# Mutating a nanobody against a DUF982 protein

A negatively charged aspartate sits on a helix of the target, next to a run of hydrophobic side chains. The target is a DUF982 domain-containing protein from Rhizobiaceae, possibly a single domain of it, and the binder is a nanobody. All structures and binding effects here are computed, and experiments would be needed to confirm them.

Target sequence: MLINTWSRPVQIELGPSGSRSVNGPFEAMIYLTDLWPNRSGLHFIRARNACKAAVAGRKNPEDARSEFLAAAKEIQDATR

Starting nanobody: EVQLVESGGGLVQPGGSLRLSCAASGRTFSIIYMAWYRQAPGKGRELVAGIFGYTITNYADSVKGRFTISRDNAKNTLYLQMNSLRPEDTAVYYCVAATRVYSSNGTIRESEIDYWGQGTLVTVSS

Numbering is sequential along each chain and follows no antibody scheme. The aspartate is target Asp34, hydrogen-bonded by Tyr54 and Thr55 in CDR2, the second of the nanobody's three binding loops. CDR1 and CDR3 also meet the helix and reach a neighboring strand. Each round mutates the incumbent, the best nanobody so far.

## Round 1: p.Phe29Glu and p.Ser104Tyr

What happens with an acid in CDR1 and an aromatic ring in CDR3?

Prediction: The pair is computed to be neutral, so the starting design remains the incumbent. Binder Phe29 rests against target Ser17, whereas Glu29 only grazes target Arg20. Binder Tyr104 keeps serine's contact with target Asn4, adds Ala54 and Val55, and hydrogen-bonds to the Ala54 backbone. A loss and a gain may cancel, or neither may matter much.

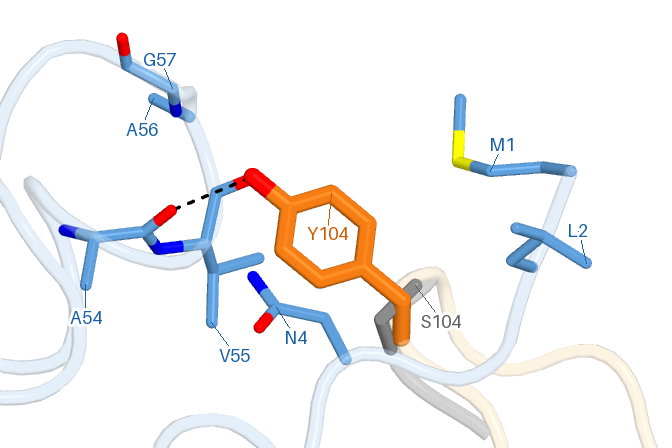
Close-up of p.Ser104Tyr, old side chain gray and new orange, with target Asn4, Ala54 and Val55 in blue. Only one of the repeated predictions is pictured each time, with dashes for its possible hydrogen bonds; only those that persist from model to model count as bonds in the text.

## Round 2: p.Arg100Ser and p.Thr107Val

How does CDR3 respond to a short polar residue at 100 and a nonpolar one at 107?

Prediction: The combination is expected to hurt. Binder Arg100 forms a salt bridge with target Glu27 and a hydrogen bond to the target's Ser21 backbone. Serine loses both, although binder Tyr102 gains contact with target Asn23. Position 107 has no lasting contact either way, making the arginine's loss the likelier cause.

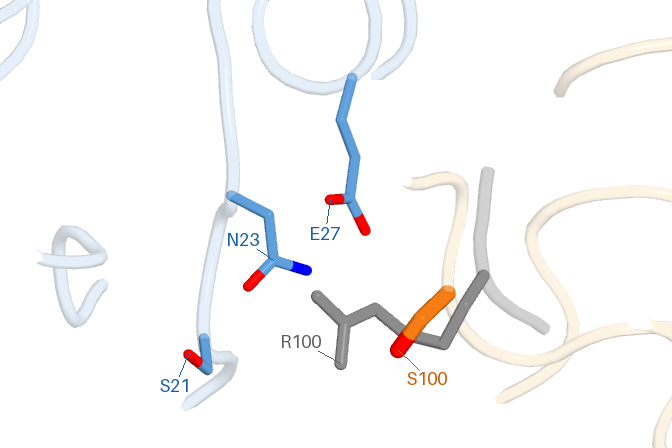
The p.Arg100Ser site beside target Ser21, Asn23 and Glu27.

## Round 3: p.Phe52Tyr

What does a hydroxyl on this CDR2 ring do?

Prediction: It is predicted to be beneficial, and Tyr52 enters the incumbent. Either ring lies against Phe26 and Ile30 of the target helix, and binder Val101 loses its contact with that isoleucine. Tyrosine preserves the aromatic packing while adding a polar tip, but the contacts do not explain the gain.

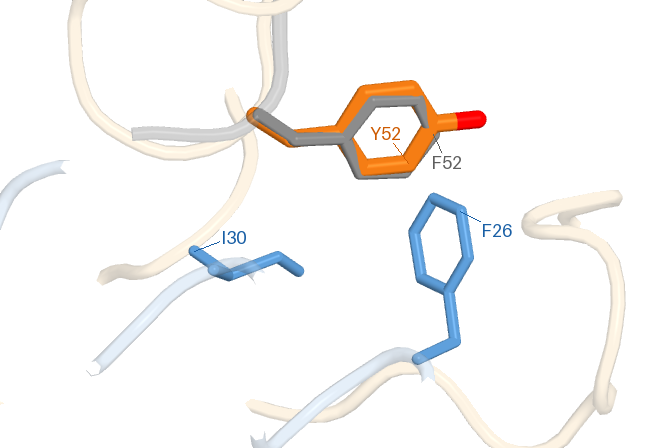
The p.Phe52Tyr site with target Phe26 and Ile30.

## Round 4: p.Tyr102Ser

What if a CDR3 tyrosine shrinks to serine?

Prediction: The mutation is computed to be strongly unfavorable. Binder Tyr102 only brushes target Thr5 and Asn23, and serine retains just the touch on Thr5. Next door, binder Val101 loses its backbone hydrogen bond to target Asn23, suggesting that the ring helps hold the loop in shape.

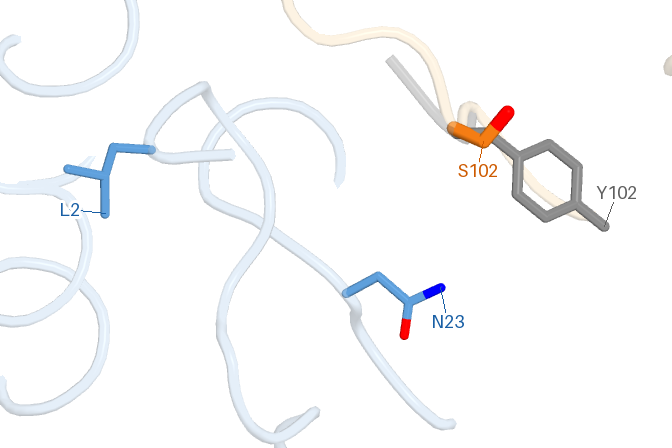
Target Leu2 and Asn23 around p.Tyr102Ser.

## Round 5: p.Gly53Arg and p.Asn105Gln

How do longer side chains fare in CDR2 and CDR3?

Prediction: This variant comes out behind. Binder Gly53 skims target Ile30 and Asp34, while Arg53 presses on target Ile30 and Leu35. Position 105 makes only glancing contacts either way. Nearby packing shifts: despite some new contacts, binder Tyr54 no longer rests on target Leu35, nor binder Thr55 on target Asp34. Arginine may crowd CDR2, though its effect is not isolated.

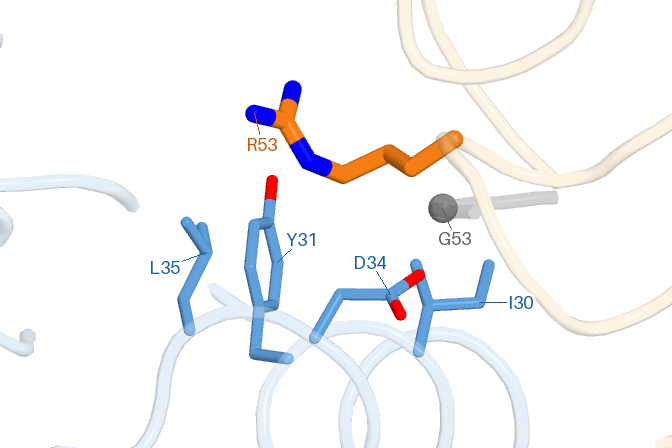
A view of p.Gly53Arg with target Ile30, Asp34 and Leu35.

## Round 6: p.Arg100Ser

What does this CDR3 mutation do alone?

Prediction: It is predicted to destabilize the complex. The salt bridge to target Glu27 and the bond to the target's Ser21 backbone vanish again, and binder Val101 loses its backbone bond to target Asn23. With no second mutation involved, arginine's reach and positive charge appear to be what serine lacks.

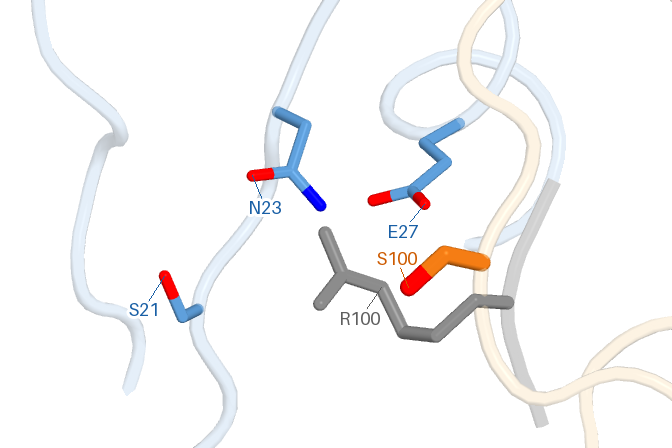
Target Ser21, Asn23 and Glu27 near p.Arg100Ser.

## Round 7: p.Gly53Lys and p.Ser104Met

What follows from lysine in CDR2 and methionine in CDR3?

Prediction: Together they are expected to hurt badly. In the incumbent, binder Gly53 lies lightly against the helix and binder Ser104 meets target Asn4. The variant cannot be placed reliably on the target, so its contacts are unknown. Crowding at 53 would fit round 5, but methionine may contribute.

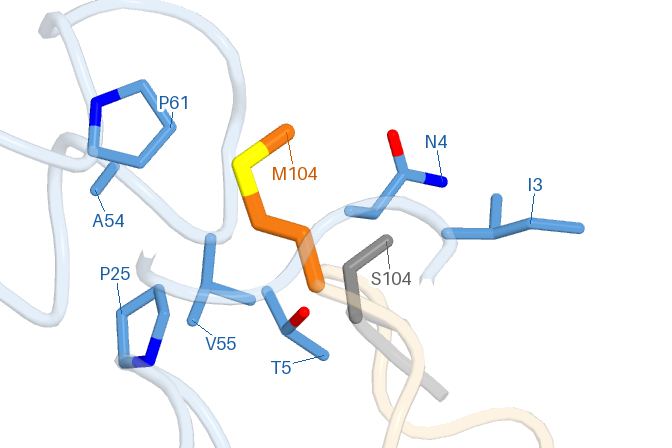
The p.Ser104Met site with target Asn4, Thr5, Ala54 and Val55.

## Round 8: p.Gly53His and p.Thr55Tyr

How does CDR2 respond to a pair of rings?

Prediction: The variant falls far behind, again without a dependable binding geometry. It replaces both the flexible glycine and binder Thr55, which hydrogen-bonds to target Asp34 and nestles against it. The rings may be too bulky this close to the helix, and neither can be blamed alone.

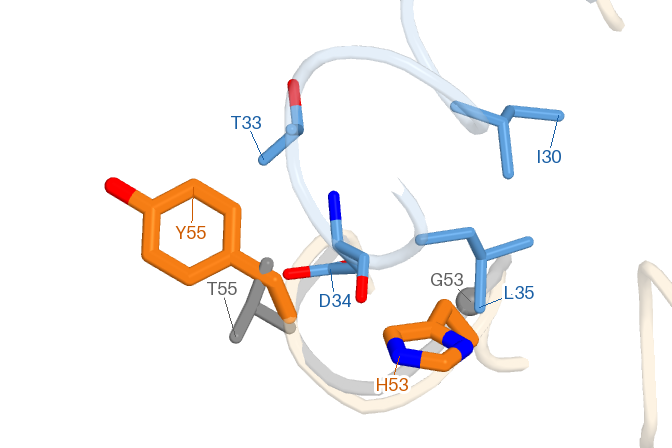
The p.Gly53His and p.Thr55Tyr variant laid onto the earlier design's pose, with target Ile30, Thr33, Asp34 and Leu35.

## Round 9: p.Tyr102Lys

What if a long, charged chain replaces this CDR3 ring?

Prediction: Lysine is predicted to be deleterious. Binder Lys102 makes a backbone hydrogen bond to target Asn23, which tyrosine only brushes, so direct contacts do not account for the decline. As with serine, the missing ring may affect the loop's shape.

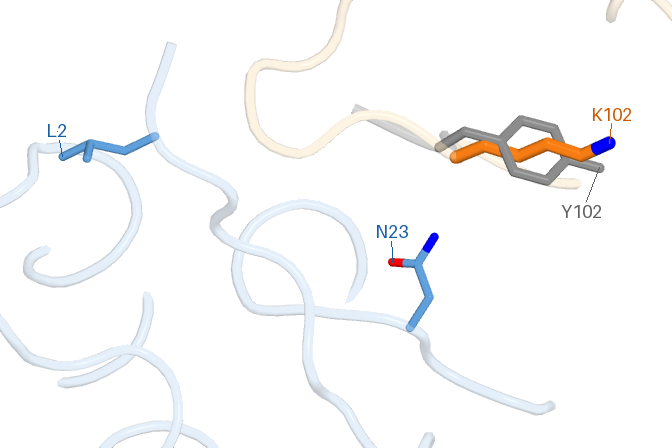
A view of p.Tyr102Lys beside target Leu2 and Asn23.

## Round 10: p.Thr55Asp

What is the effect of an acid at this CDR2 position?

Prediction: It is computed to be highly unfavorable. Binder Asp55 keeps the backbone hydrogen bond to target Asp34 but loses threonine's side-chain bond and packing. A hydroxyl donor has become a negative charge beside another negative charge, so repulsion probably compounds the loss.

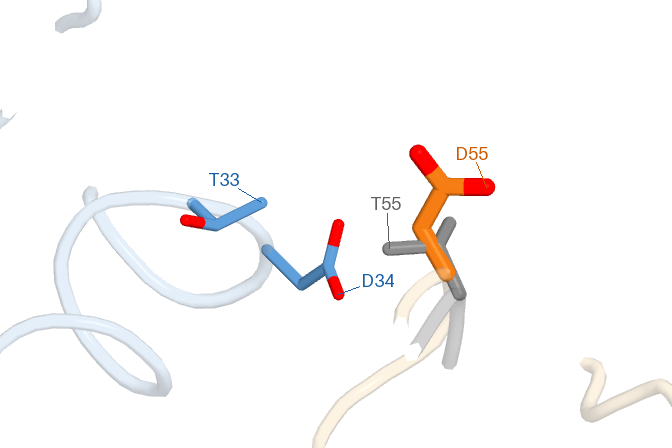
The p.Thr55Asp site with target Thr33 and Asp34.

## Round 11: p.Ile32Met

How does exchanging one hydrophobic residue for another play out in CDR1?

Prediction: The exchange is predicted to destabilize the complex severely. Binder Ile32 sits against Glu27, Ile30 and Tyr31 on the target helix, while the methionine variant yields no trustworthy placement. Isoleucine's compact, branched shape may provide a fit that a longer, flexible chain cannot.

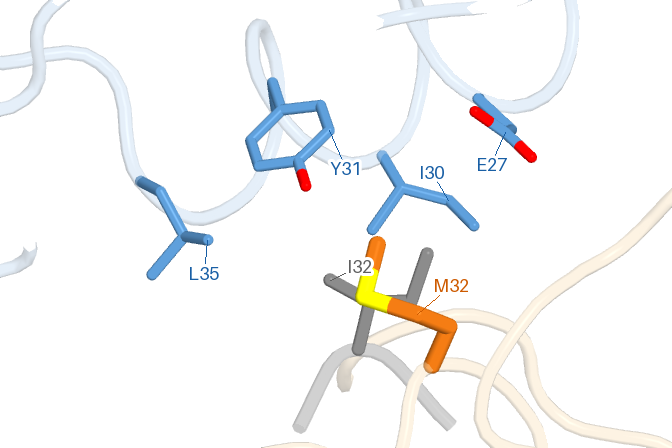
Target Glu27, Ile30, Tyr31 and Leu35 around p.Ile32Met.

## Round 12: p.Ile56Met

What does the same exchange do in CDR2?

Prediction: Here it is predicted to be neutral, and the incumbent keeps Ile56. Isoleucine contacts target Thr33, and methionine extends to target Phe26, Met29 and Ile30 as well. The wider contact brings no clear benefit, perhaps because ordering a flexible chain has a cost.

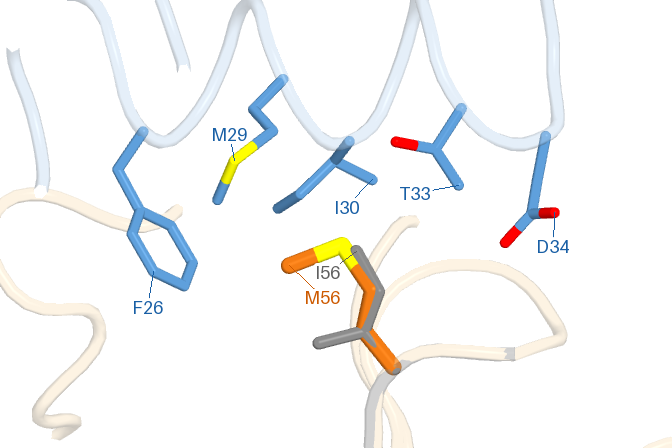
The p.Ile56Met site with target Phe26, Met29, Ile30 and Thr33.

## Round 13: p.Thr55Gln and p.Asn105Val

What happens when CDR2 gains an amide and CDR3 gives one up?

Prediction: The pair is expected to hurt greatly. Binder Gln55 still hydrogen-bonds to target Asp34, but lacks threonine's backbone bond and packing. Binder Val105 loses asparagine's faint touch on target Phe26. Binder Ile56 also leaves target Thr33, and binder Val101 loses its bond to target Asn23. The longer glutamine may displace CDR2, although valine could share the blame.

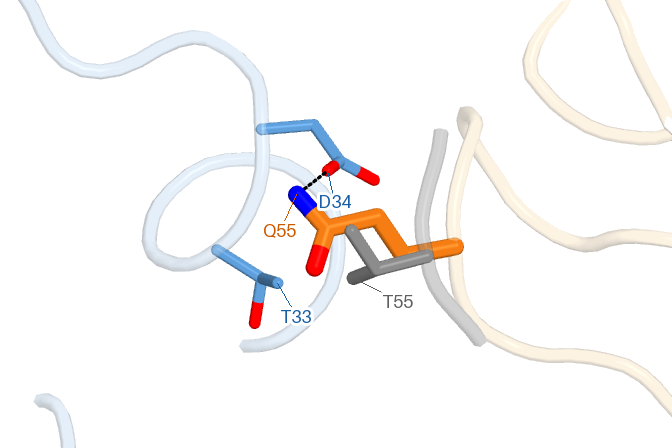
Target Thr33 and Asp34 beside p.Thr55Gln.

## Round 14: p.Phe29Asp and p.Ser30Arg

How do adjacent opposite charges fare in CDR1?

Prediction: They come out ahead, and both join the incumbent. Binder Asp29 trades phenylalanine's packing for a hydrogen bond to target Ser17, keeping the backbone bond to target Arg20. Binder Arg30 lies along that arginine, which serine hardly reaches, and bonds to the backbone of target Ser17 and Ser19. Binder Val101 also regains target Ile30. The new bonds along the strand may outweigh repulsion between the arginines, but neither mutation is tested alone.

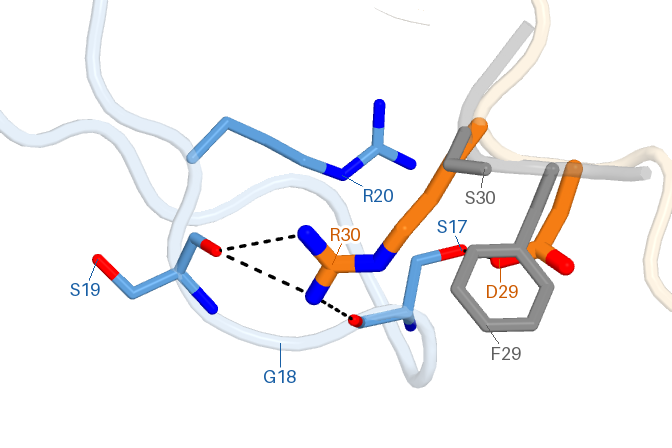
The p.Phe29Asp and p.Ser30Arg sites with target Ser17, Gly18, Ser19 and Arg20.

## Round 15: p.Arg30Trp and p.Tyr102Arg

What if CDR1 takes a ring and CDR3 a positive charge?

Prediction: The result is computed to be unfavorable. Binder Trp30 spreads over target Leu14, Ser17, Gly18, Arg20 and Tyr31 but forfeits arginine's hydrogen bonds. Binder Asp29 loses its bond to target Arg20, while binder Arg27 gains one to target Ser17. Binder Arg102 lacks the backbone bond that tyrosine now makes to target Asn23. Either mutation could be responsible.

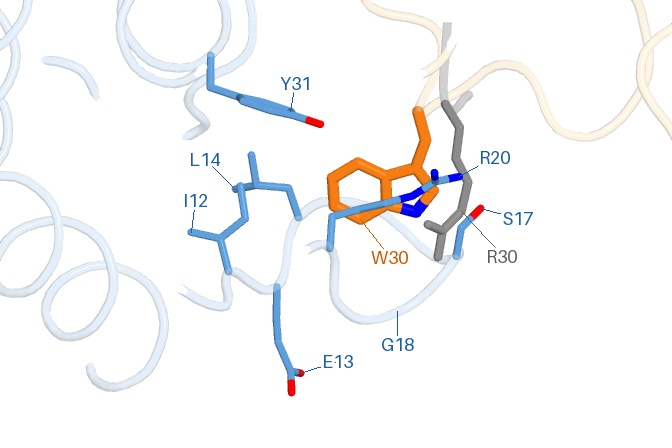
A view of p.Arg30Trp among target Leu14, Ser17, Gly18, Arg20 and Tyr31.

## Round 16: p.Asp29Ser and p.Ser104Gly

What do smaller residues do in CDR1 and CDR3?

Prediction: They are expected to help, and both are carried forward. Binder Ser29 keeps the backbone bond to target Arg20, though it and binder Arg30 no longer bond to target Ser17. Binder Gly104 exchanges packing on target Asn4 for light touches on target Asn4, Thr5 and Phe26. These contacts leave the gain unexplained, although glycine might let CDR3 bend more easily.

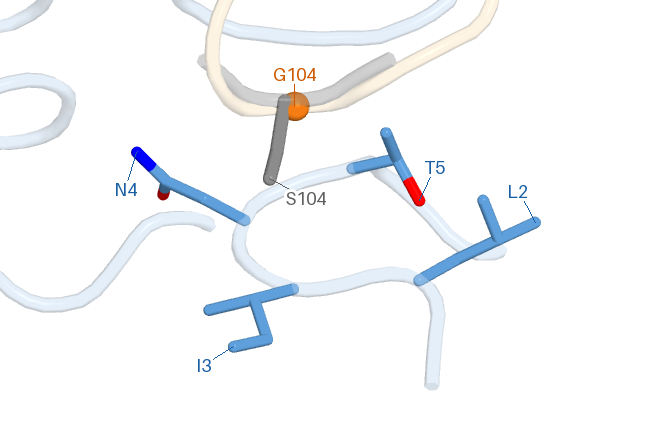
The p.Ser104Gly site beside target Leu2, Ile3, Asn4 and Thr5.

## Round 17: p.Ser29Arg

How does arginine fare at this CDR1 position?

Prediction: The computed effect is about neutral, so Ser29 stays. Both residues hydrogen-bond to target Arg20 through the backbone, an interaction that apparently asks little of the side chain.

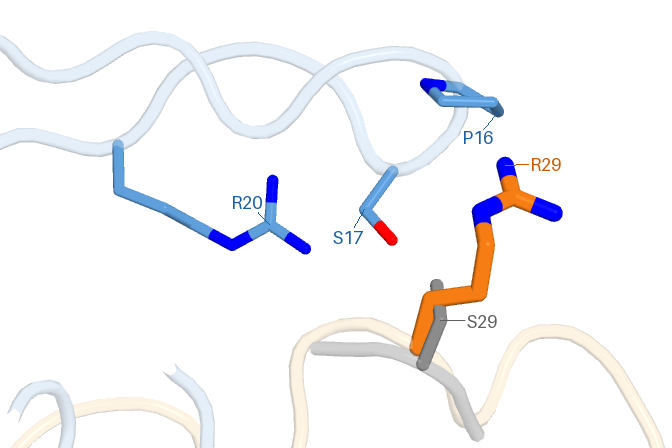
Target Pro16, Ser17 and Arg20 near p.Ser29Arg.

## Round 18: p.Gly104Leu and p.Gly106Tyr

What happens when two CDR3 glycines acquire large side chains?

Prediction: The pair is predicted to be strongly deleterious. Where the glycines make only light contact, binder Leu104 settles against target Val55 and binder Tyr106 against target Phe26. Binder Ser29 and Arg100 gain hydrogen bonds to target Arg20 and Asn23, respectively. However, binder Ile56 leaves target Met29 and Thr33, and binder Val101 loses its backbone bond to target Asn23. The bulk may reshape CDR3 and shift the nanobody on the helix.

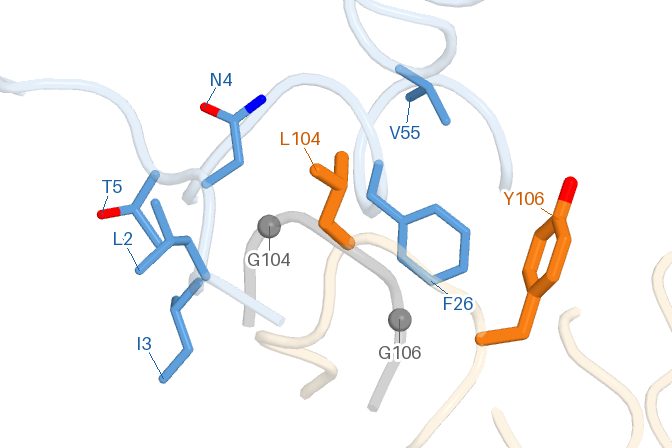
The p.Gly104Leu and p.Gly106Tyr sites with target Asn4, Phe26 and Val55.

## The final design

The best design is the incumbent from round 16, which comes out far ahead of the start in the prediction and has a confidently modelled interface. Its net mutations are p.Phe29Ser, p.Ser30Arg, p.Phe52Tyr and p.Ser104Gly.

Final nanobody: EVQLVESGGGLVQPGGSLRLSCAASGRTSRIIYMAWYRQAPGKGRELVAGIYGYTITNYADSVKGRFTISRDNAKNTLYLQMNSLRPEDTAVYYCVAATRVYSGNGTIRESEIDYWGQGTLVTVSS

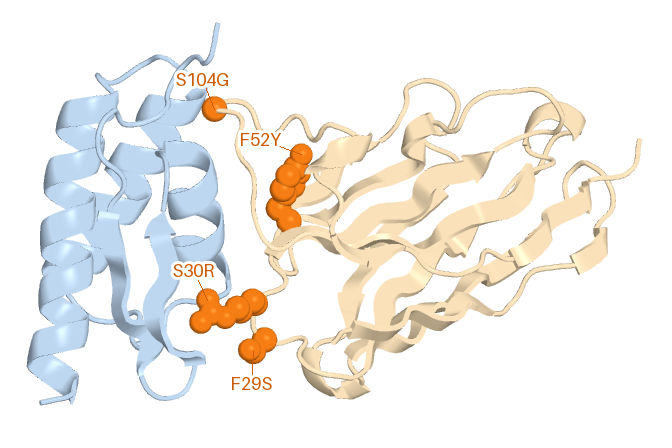
The whole final complex, target pale blue and binder pale orange, with side chains that differ from the start as orange spheres.

## What this target wants from a binder

The predictions favor well-fitted hydrophobic side chains on the target helix around Phe26 and Ile30, supplied by binder Ile32, Tyr52 and Val101. Branched isoleucine is much preferred to methionine at 32, tyrosine is preferred to phenylalanine at 52, and nearby position 56 accepts isoleucine or methionine.

Around this patch, they favor specific polar partners. Binder Tyr54 and the small hydroxyl-bearing Thr55 hold target Asp34, and the long, positive binder Arg100 pairs with target Glu27. Binder Arg30 reaches the target strand, though its benefit is seen only alongside another mutation, and binder position 29 tolerates varied chemistry. In CDR3, the favored design keeps tyrosine at 102 and glycines at 104 and 106.

The predictions argue against an acid facing target Asp34 and against removing the binder's Arg100 or Tyr102. On the weaker evidence of paired mutations, they also discourage bulk at binder positions 53 and 55, or at 104 and 106 together. Extra packing is no assurance of better predicted binding, especially when existing contacts are lost along the way.